# A nanobody against an endonuclease/exonuclease/phosphatase

The starting design is a nanobody (VHH) modelled against a largely helical patch of an endonuclease/exonuclease/phosphatase from Eubacteriales.

Target sequence, possibly one domain of the protein: MSAKIKVFTFNLRVEAKVDGINTFSNRRGRILDTIKEYSPDIIGFQEANDNMREWLIDSLSDYTVVGCGRLADWRGESTVLAFKKHMFEMISLENHWLSATPDIPASTFGGDQSSCPRIFTAVCLKHREASAPFIFLNTHLDHKGATARLLGAVEIMQYLSGKGLHFVVTGDMNALPGTAEIAAFTSFAPCGRPVIDATEKLGGTFHAFGQRAVPTKIDYIFTDMPCDPDESFIVPNEPIDGIYITDHCPVCSYVTAE

Starting nanobody: EVQLVESGGGVVQPGGSLRLSCVASRITSSTYVMAWYRQTPGNQRDWLATIIGSRFTIYADSVKGRFTVSRDNAKNTVYLQMNSLRPEDTALYYCRDERHGYWGQGTLVTVSS

The two are predicted to dock like this:
Amino acid sequence: MSAKIKVFTFNLRVEAKVDGINTFSNRRGRILDTIKEYSPDIIGFQEANDNMREWLIDSLSDYTVVGCGRLADWRGESTVLAFKKHMFEMISLENHWLSATPDIPASTFGGDQSSCPRIFTAVCLKHREASAPFIFLNTHLDHKGATARLLGAVEIMQYLSGKGLHFVVTGDMNALPGTAEIAAFTSFAPCGRPVIDATEKLGGTFHAFGQRAVPTKIDYIFTDMPCDPDESFIVPNEPIDGIYITDHCPVCSYVTAE
Amino acid sequence: EVQLVESGGGVVQPGGSLRLSCVASRITSSTYVMAWYRQTPGNQRDWLATIIGSRFTIYADSVKGRFTVSRDNAKNTVYLQMNSLRPEDTALYYCRDERHGYWGQGTLVTVSS
């Protein structure tokens, strides 16, 4: 048995007063409308802080939402993820900080990393219509430090190599195509299969609420599961009455659980 | 002050090989993440290869299978072995200490018949 899975990566843009009319509170309706319209089966979220996570749990009643904040007290921004309750059984949940000590909350690589701790959220899921479980991993790499991003990517792929399961990785990688950070994801073969950039044919994703005339490509989906990159797409994010979905475009790919 | 000095560039025919060296002076433990880049006139520097620690290596698609990065930590030296060189590999080659952001001066590689 196999099952095709619709996957989103979705940077929500944290609630911030500086965003004016595009603060999260004003964008909530656009976010929900988008999720209802496209009905993704699994969503990797970035930048959900405490109140945004509560809102996601309350609003996405068809989904299970999991993950914690990246700070030492498990609060703050997160890389929570959501999956449809009726489609998946959750076998495990792990939260790891991107650092030399991944079990220590809020730990960092130091060096060129920003003041932000970085975390990944990983679930082992079993699709009801598929034979084997897989790992879904969602992250948000450092916005400042190229070396911190590279070490983070390597740590993620080493983690997956230890699991022995096929996988999907979603996230805002804060890195352009052709950089070492992005190449790191496809330089491993955790289960002996090539890792594919499911978004390889897609353009820019970060538009800063329309302030960037040419959006920057920093949002990605990687997988070693069967995937046709030609089916991937960027969700249009034109403003309605000046209100955007977010300052990124959500990105969609399809993978097949076996 | 950290200084990175590239050497080993020169003129070579298509299909030939060159080995570049990057020596780090005045740094004892700071070369954990080292990389090679190249630049043609009027263009940005393109990333080619990275080495993390002693043996973990990552390559750009354009050079994978032809170029090999390695290091000798006792000599504070990183190498780029370039095989099956093509005219489009003609460029100024730089090493970089990725952790600290230091660049070398570059060494010129010309691949021409």
């Amino acid at each position: 048995m196999s099952a095709k899975i619709k996957v989103f990566t979705f940077n929500l843009r944290v609630e911030a007063k500086v965003d004016g009319i595009n603060t999260f509170s004003n964008r909530r309706g656009r976010i929900l409308d988008t999720i209802k319209e496209y009905s993704p089966d699994i969503i990797g979220f970035q930048e959900a802080n405490d109140n945004m996570r509560e809102w996601l749990i309350d609003s996405l009643s068809d989904y299970t939402v999991v993950g914690c904040g990246r700070l030492a007290d498990w609060r703050g921004e997160s890389t929570v993820l959501a999956f449809k309750k009726h489609m998946f059984e959750m076998i495990s949940l792990e939260n790891h900080w991107l650092s030399a000590t991944p079990d220590i909350p809020a730990s960092t690589f130091g060096g060129d990393q920003s003041s932000c701790p970085r975390i990944f959220t990983a679930v082992c899921l079993k699709h009801r219509e598929a034979s084997a479980p897989f790992i879904f991993l969602n992250t948000h790499l450092d916005h400042k430090g190229a070396t911190a991003r590279l070490l983070g990517a390597v740590e993620i792929m080493q983690y997956l190599s230890g699991k022995g399961l096929h996988f999907v990785v979603t996230g805002d990688m804060n890195a352009l195509p052709g950089t070492a950070e992005i190449a790191a994801f496809t330089s491993f073969a955790p289960c002996g299969r090539p890792v594919i950039d499911a978004t390889e044919k897609l353009g820019g994703t970060f538009h800063a609420f329309g302030q960037r005339a040419v959006p920057t490509k920093i949002d990605y989906i990687f997988t070693d599961m069967p995937c046709d990159p030609d089916e991937s797409f960027i969700v249009p994010n034109e403003p309605i009455d000046g209100i955007y979905i977010t300052d990124h475009c959500p990105v969609c790919s399809y993978v097949t659980a076996e | 002050e950290v200084q990175l000095v590239e050497s080993g560039g020169g003129v070579v025919q298509p299909g030939g090989s060159l080995r570049l060296s990057c020596v780090a002076s005045r740094i004892t433990s700071s070369t954990y993440v080292m990389a090679w880049y190249r630049q043609t006139p009027g263009n940005q520097r393109d990333w080619l290869a990275t080495i993390i620690g002693s043996r973990f290596t990552i390559y750009a698609d354009s050079v994978k299978g032809r170029f090999t990065v390695s290091r000798d930590n006792a000599k504070n030296t990183v190498y780029l072995q370039m095989n099956s060189l093509r005219p489009e590999d003609t460029a100024l080659y730089y090493c970089r200490d990725e952790r600290h952001g230091y660049w070398g001066q570059g060494t010129l590689v010309t691949v021409s018949s």

Residues are numbered sequentially along each chain, not by an antibody scheme. The binder's CDR2 lies across a nonpolar surface, with I52 against target L150, F56 against V154 and F188, and I58 against A183 and A184. Framework W47 rests on target T179, A180 and A183. Target T147 meets V33 of CDR1 and forms a backbone hydrogen bond with E98 of CDR3.

All structures and effects on binding here are computed, reflecting a prediction model's judgment of the interface, and none is measured.

## The loops around target T147 and L150

What happens when the binder's CDR2 takes both T50W and F56W? The result is a far poorer predicted binder, so the starting design remains the incumbent, the best design so far and the base for the next step. T50 only grazes target L150 and A180, while F56 lies against V154 and F188. With the tryptophans, the model cannot place the binder reliably. The large rings may crowd the interface, but neither change is tested alone.

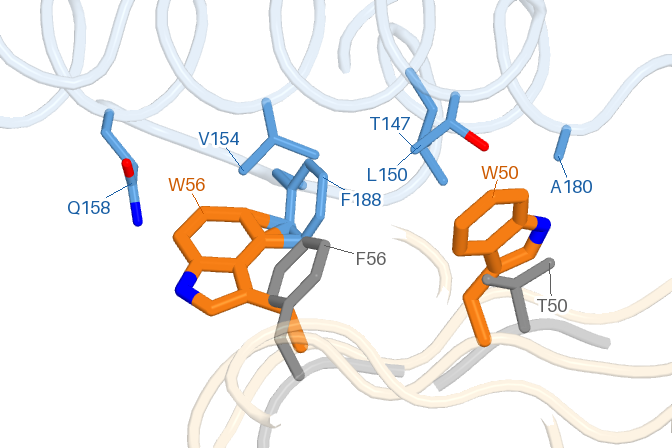
Binder changes T50W and F56W are shown with old side chains in gray, new ones in orange, and target residues including L150, V154, A180 and F188 in blue. Only one of the repeated predictions is pictured each time, with dashes for its possible hydrogen bonds; only those that persist from model to model count as bonds in the text.

How do E98V and R99Q in CDR3 fare? They are predicted to impair binding and are dropped. Binder position 98 loses its backbone hydrogen bond with target T147 and keeps only a faint contact. Q99 settles against T147, where R99 only skims that residue and G111. The new packing may not make up for the lost bond, though the pair's effects cannot be separated.

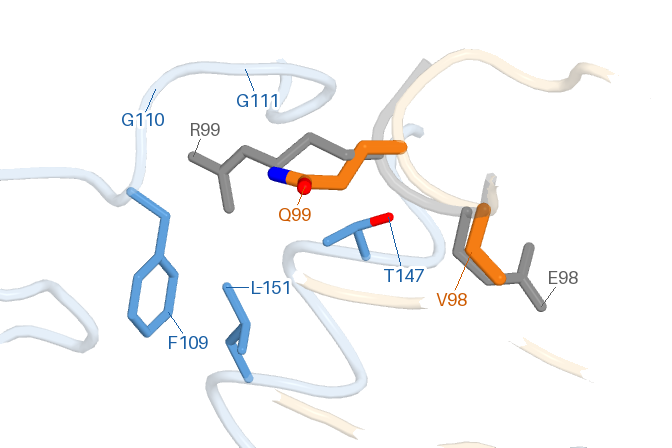
Binder changes E98V and R99Q appear with target F109, G110, G111, T147 and L151.

What do Y32L and V33Y do in CDR1? By the model, this variant is far less likely to bind. In the incumbent, Y32 brushes target L151 and V33 sits against T147, but the variant has no dependable placement. A tyrosine may be too large for the valine's space, or the loop may need its ring at 32.

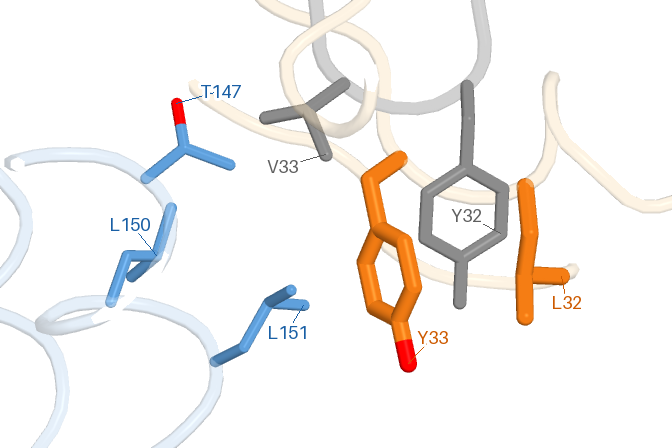
Binder changes Y32L and V33Y appear with target T147, L150 and L151.

What follows from I52N alone, in CDR2? It is predicted to impair binding severely. I52 makes a hydrophobic contact with target L150, and with asparagine the model finds no convincing arrangement. A shorter, polar amide is probably a poor partner for leucine, since burying it sacrifices hydrogen bonds to water.

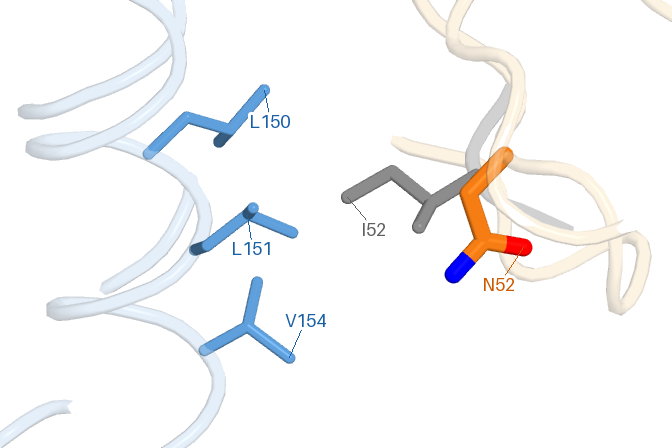
Binder change I52N, laid onto the earlier design's pose, is shown with target L150, L151 and V154.

How does the binder respond to T50D in CDR2 with E98D in CDR3? It becomes a much poorer predicted binder. T50's light contacts with target L150 and A180, and E98's bond with T147, give way to an uncertain pose. A charge at 50 could be costly beside nonpolar residues, although shortening the acid at 98 may also contribute.

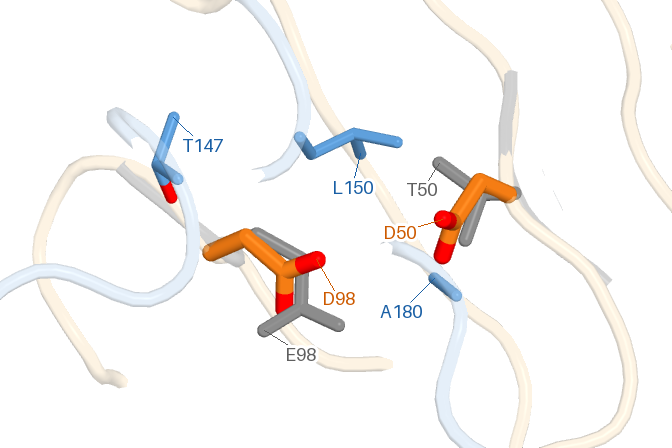
Binder changes T50D and E98D, laid onto the earlier design's pose, appear with target T147, L150 and A180.

## CDR2 positions 56 to 59 and the neighboring loops

What is the effect of Y59L in CDR2? The variant is less likely to bind, by the model. Y59 has only marginal contact with target A183, yet the leucine version cannot be placed with confidence. The contacts do not explain this result.

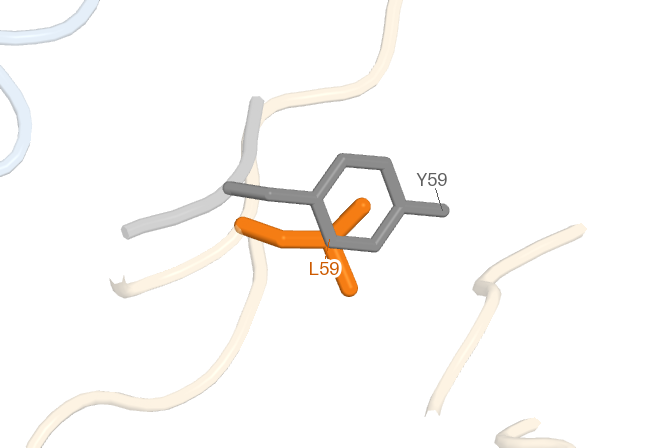
Binder change Y59L is shown with no target residue close enough to be drawn.

What if F56A removes an aromatic ring from CDR2? Predicted binding is about unchanged, and the incumbent keeps F56. Alanine still meets target F188 but no longer reaches V154. The ring's extra contact apparently adds little, so a side chain can sit in an interface without being essential to it.

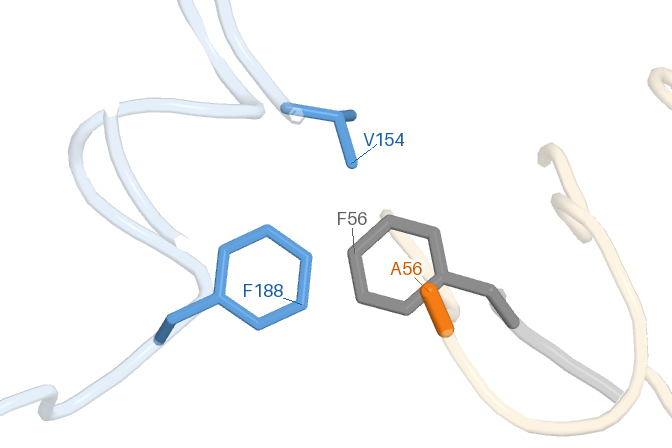
Binder change F56A appears with target V154 and F188.

How do I58V in CDR2 and E98Q in CDR3 compare with the incumbent? Together they are predicted to impair binding greatly. The incumbent holds I58 against target A183 and A184 and bonds E98 to T147, whereas the variant has no reliable pose. Both changes look mild, one removing a carbon and the other a charge. Looser packing at 58 is a plausible cause, but this step does not isolate it.

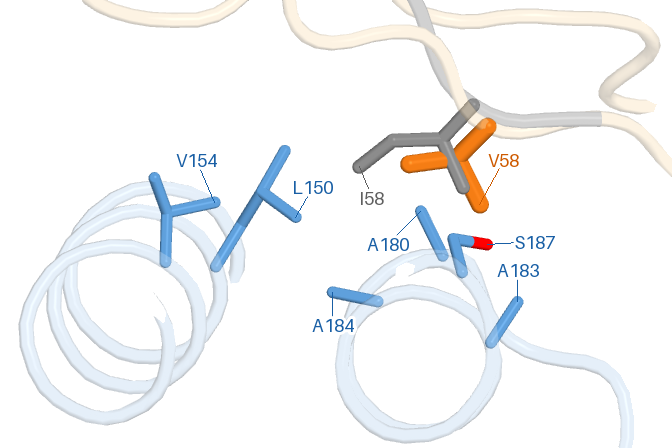
Binder change I58V is shown among target L150, V154, A180, A183, A184 and S187.

What comes of Y32F in CDR1 together with E98F in CDR3? This is a far poorer predicted binder. Y32's slight touch on target L151 and E98's bond with T147 have no trustworthy counterparts, because the new pose is uncertain. Replacing an acid with a hydrophobic ring is chemically more drastic than removing a hydroxyl, but either could matter.

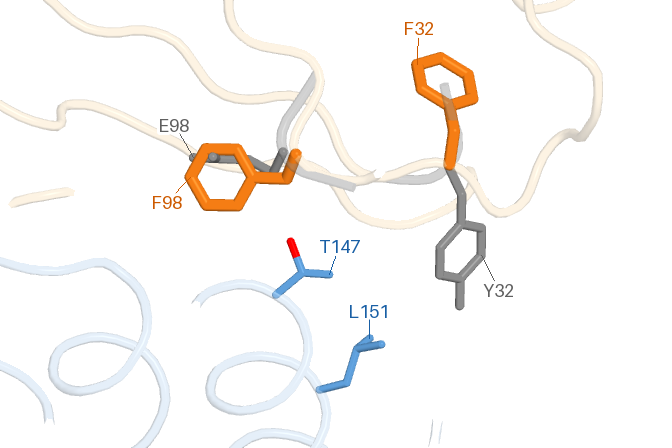
Binder changes Y32F and E98F, laid onto the earlier design's pose, appear with target T147 and L151.

What does I58F do by itself in CDR2? It is predicted to improve binding, and this design becomes the incumbent. Isoleucine contacts target A183 and A184. Phenylalanine gives up A183, keeps A184, and reaches L150, V154, S187 and F188. Its broad ring appears to bridge the two helical stretches, covering nonpolar surface that isoleucine cannot span.

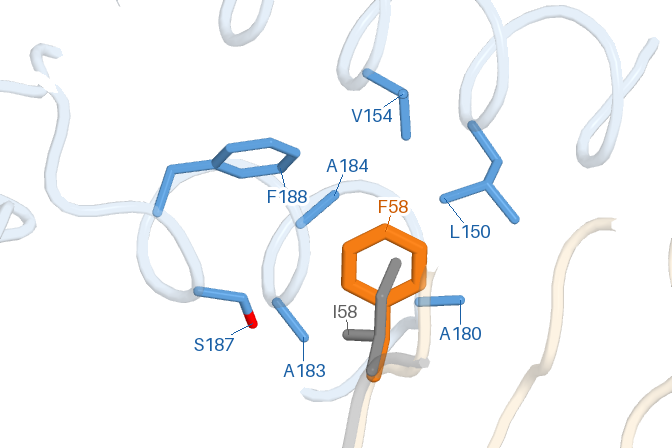
Binder change I58F is shown among target L150, V154, A180, A183, A184, S187 and F188.

## Across the target's helices

With F58 carried forward, how do R55Y and F58Q in CDR2 fare? The variant is far less likely to bind, by the model. R55 only brushes target Q158, while F58 lies between the helices, and after the changes the binder has no settled placement. Trading that ring for a polar amide is the likelier cause, though R55Y is not tested separately.

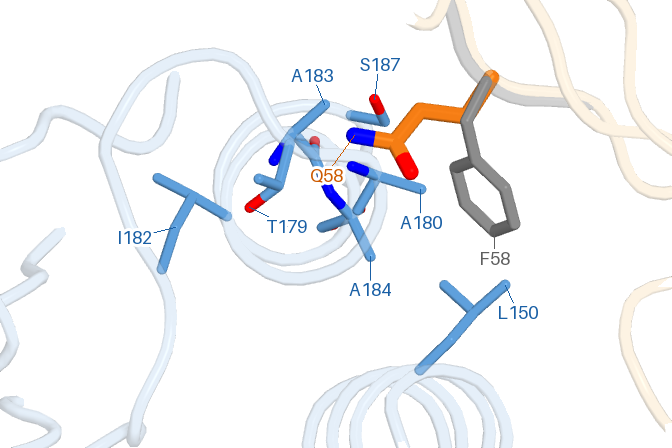
Binder change F58Q, laid onto the earlier design's pose, appears with target residues including L150, A183, A184 and S187.

What about I52R with F58S, both in CDR2? They are predicted to impair binding heavily. In this incumbent, I52 lies against both L150 and L151 of the target, beside the patch that F58 covers. The variant yields no credible pose. Arginine brings a charge to the leucines and serine is small and polar, so either could undo the hydrophobic packing.

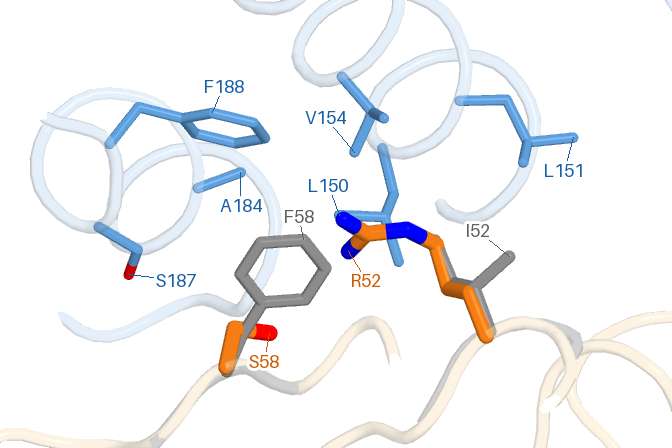
Binder changes I52R and F58S, laid onto the earlier design's pose, appear with target L150, L151, V154, A184, S187 and F188.

How does I52V alone affect CDR2? It gives a far poorer predicted binder. Valine contacts target V154 instead of L150 and L151, and binder R99 loses a hydrogen bond that it makes in the incumbent to the backbone of target F109. That distant loss suggests a wider shift in the fit. Read alongside I52N, this step implies that position 52 needs isoleucine's reach and shape as well as its hydrophobicity.

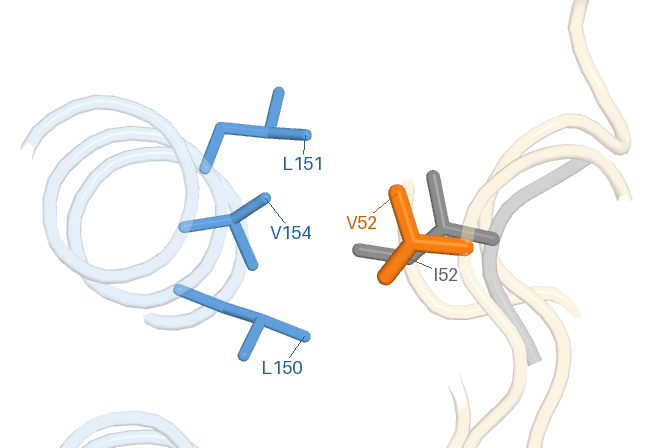
Binder change I52V appears with target L150, L151 and V154.

What happens with V33T in CDR1 and F58Q in CDR2? By the model, binding is much less likely. V33's contact with target T147 and F58's span across the helices give way to an unreliable pose. Threonine resembles valine in shape but adds a hydroxyl. Every variant that replaces F58 fares badly, which points to the ring, although each carries a second change.

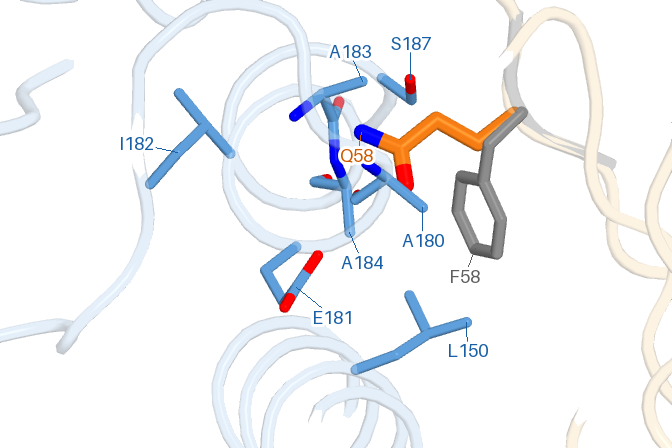
Binder change F58Q, laid onto the earlier design's pose, is shown with target residues including L150, A180, A184 and S187.

## Position 54 and the CDR3 loop

What do S54N in CDR2 and R99I in CDR3 do together? They make a better predicted binder, and both enter the incumbent. Neither serine nor asparagine at 54 has a steady target contact. R99 rests on target T147 and hydrogen-bonds to the F109 backbone, whereas I99 only grazes T147. The contacts do not explain the gain, and neither change can take sole credit. The F109 bond appears dispensable, so its loss alone is unlikely to explain I52V.

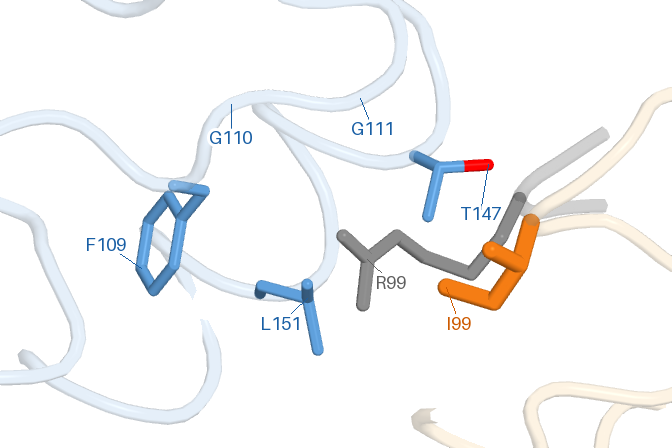
Binder change R99I appears with target F109, G110, G111, T147 and L151.

## The whole interface

The best design overall carries S54N, I58F and R99I: EVQLVESGGGVVQPGGSLRLSCVASRITSSTYVMAWYRQTPGNQRDWLATIIGNRFTFYADSVKGRFTVSRDNAKNTVYLQMNSLRPEDTALYYCRDEIHGYWGQGTLVTVSS

It is a far better predicted binder than the start, and the model has moderate confidence in its interface.

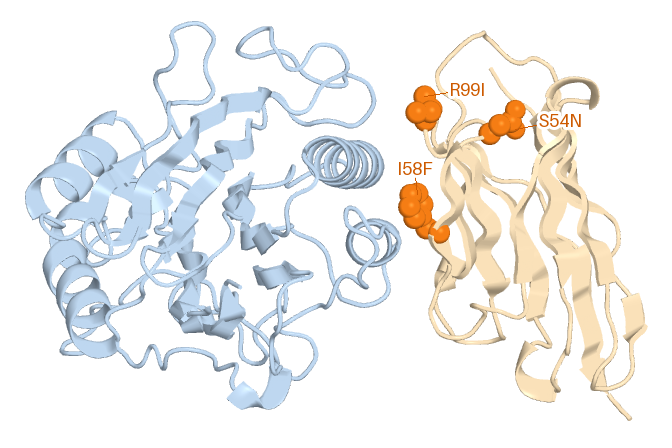
The final complex is shown with the target in pale blue, the binder in pale orange, and side chains that differ from the start as orange spheres.

The predictions favor a binder that covers the target's nonpolar helical patch with well-fitted hydrophobic side chains. The clearest preferences are phenylalanine at binder position 58, reaching from target L150 and V154 to A184, S187 and F188, and isoleucine at 52, against L150. Binder W47 covers target T179, A180 and A183, though it is never varied. Binder F56 meets target V154, Q158 and F188, but alanine serves about as well in the starting design.

Binder E98 keeps its backbone hydrogen bond with target T147. Every replacement fares worse, always with a companion change, so glutamate is the cautious choice without being a proven requirement. The model also prefers tyrosine to leucine at 59, and favors N54 and I99 as a pair.

The predictions argue against shorter or polar side chains at 52. On the weaker evidence of paired changes, they also argue against a charge at 52, smaller or polar residues at 58, bulk or charge at 50, and disturbing Y32 and V33.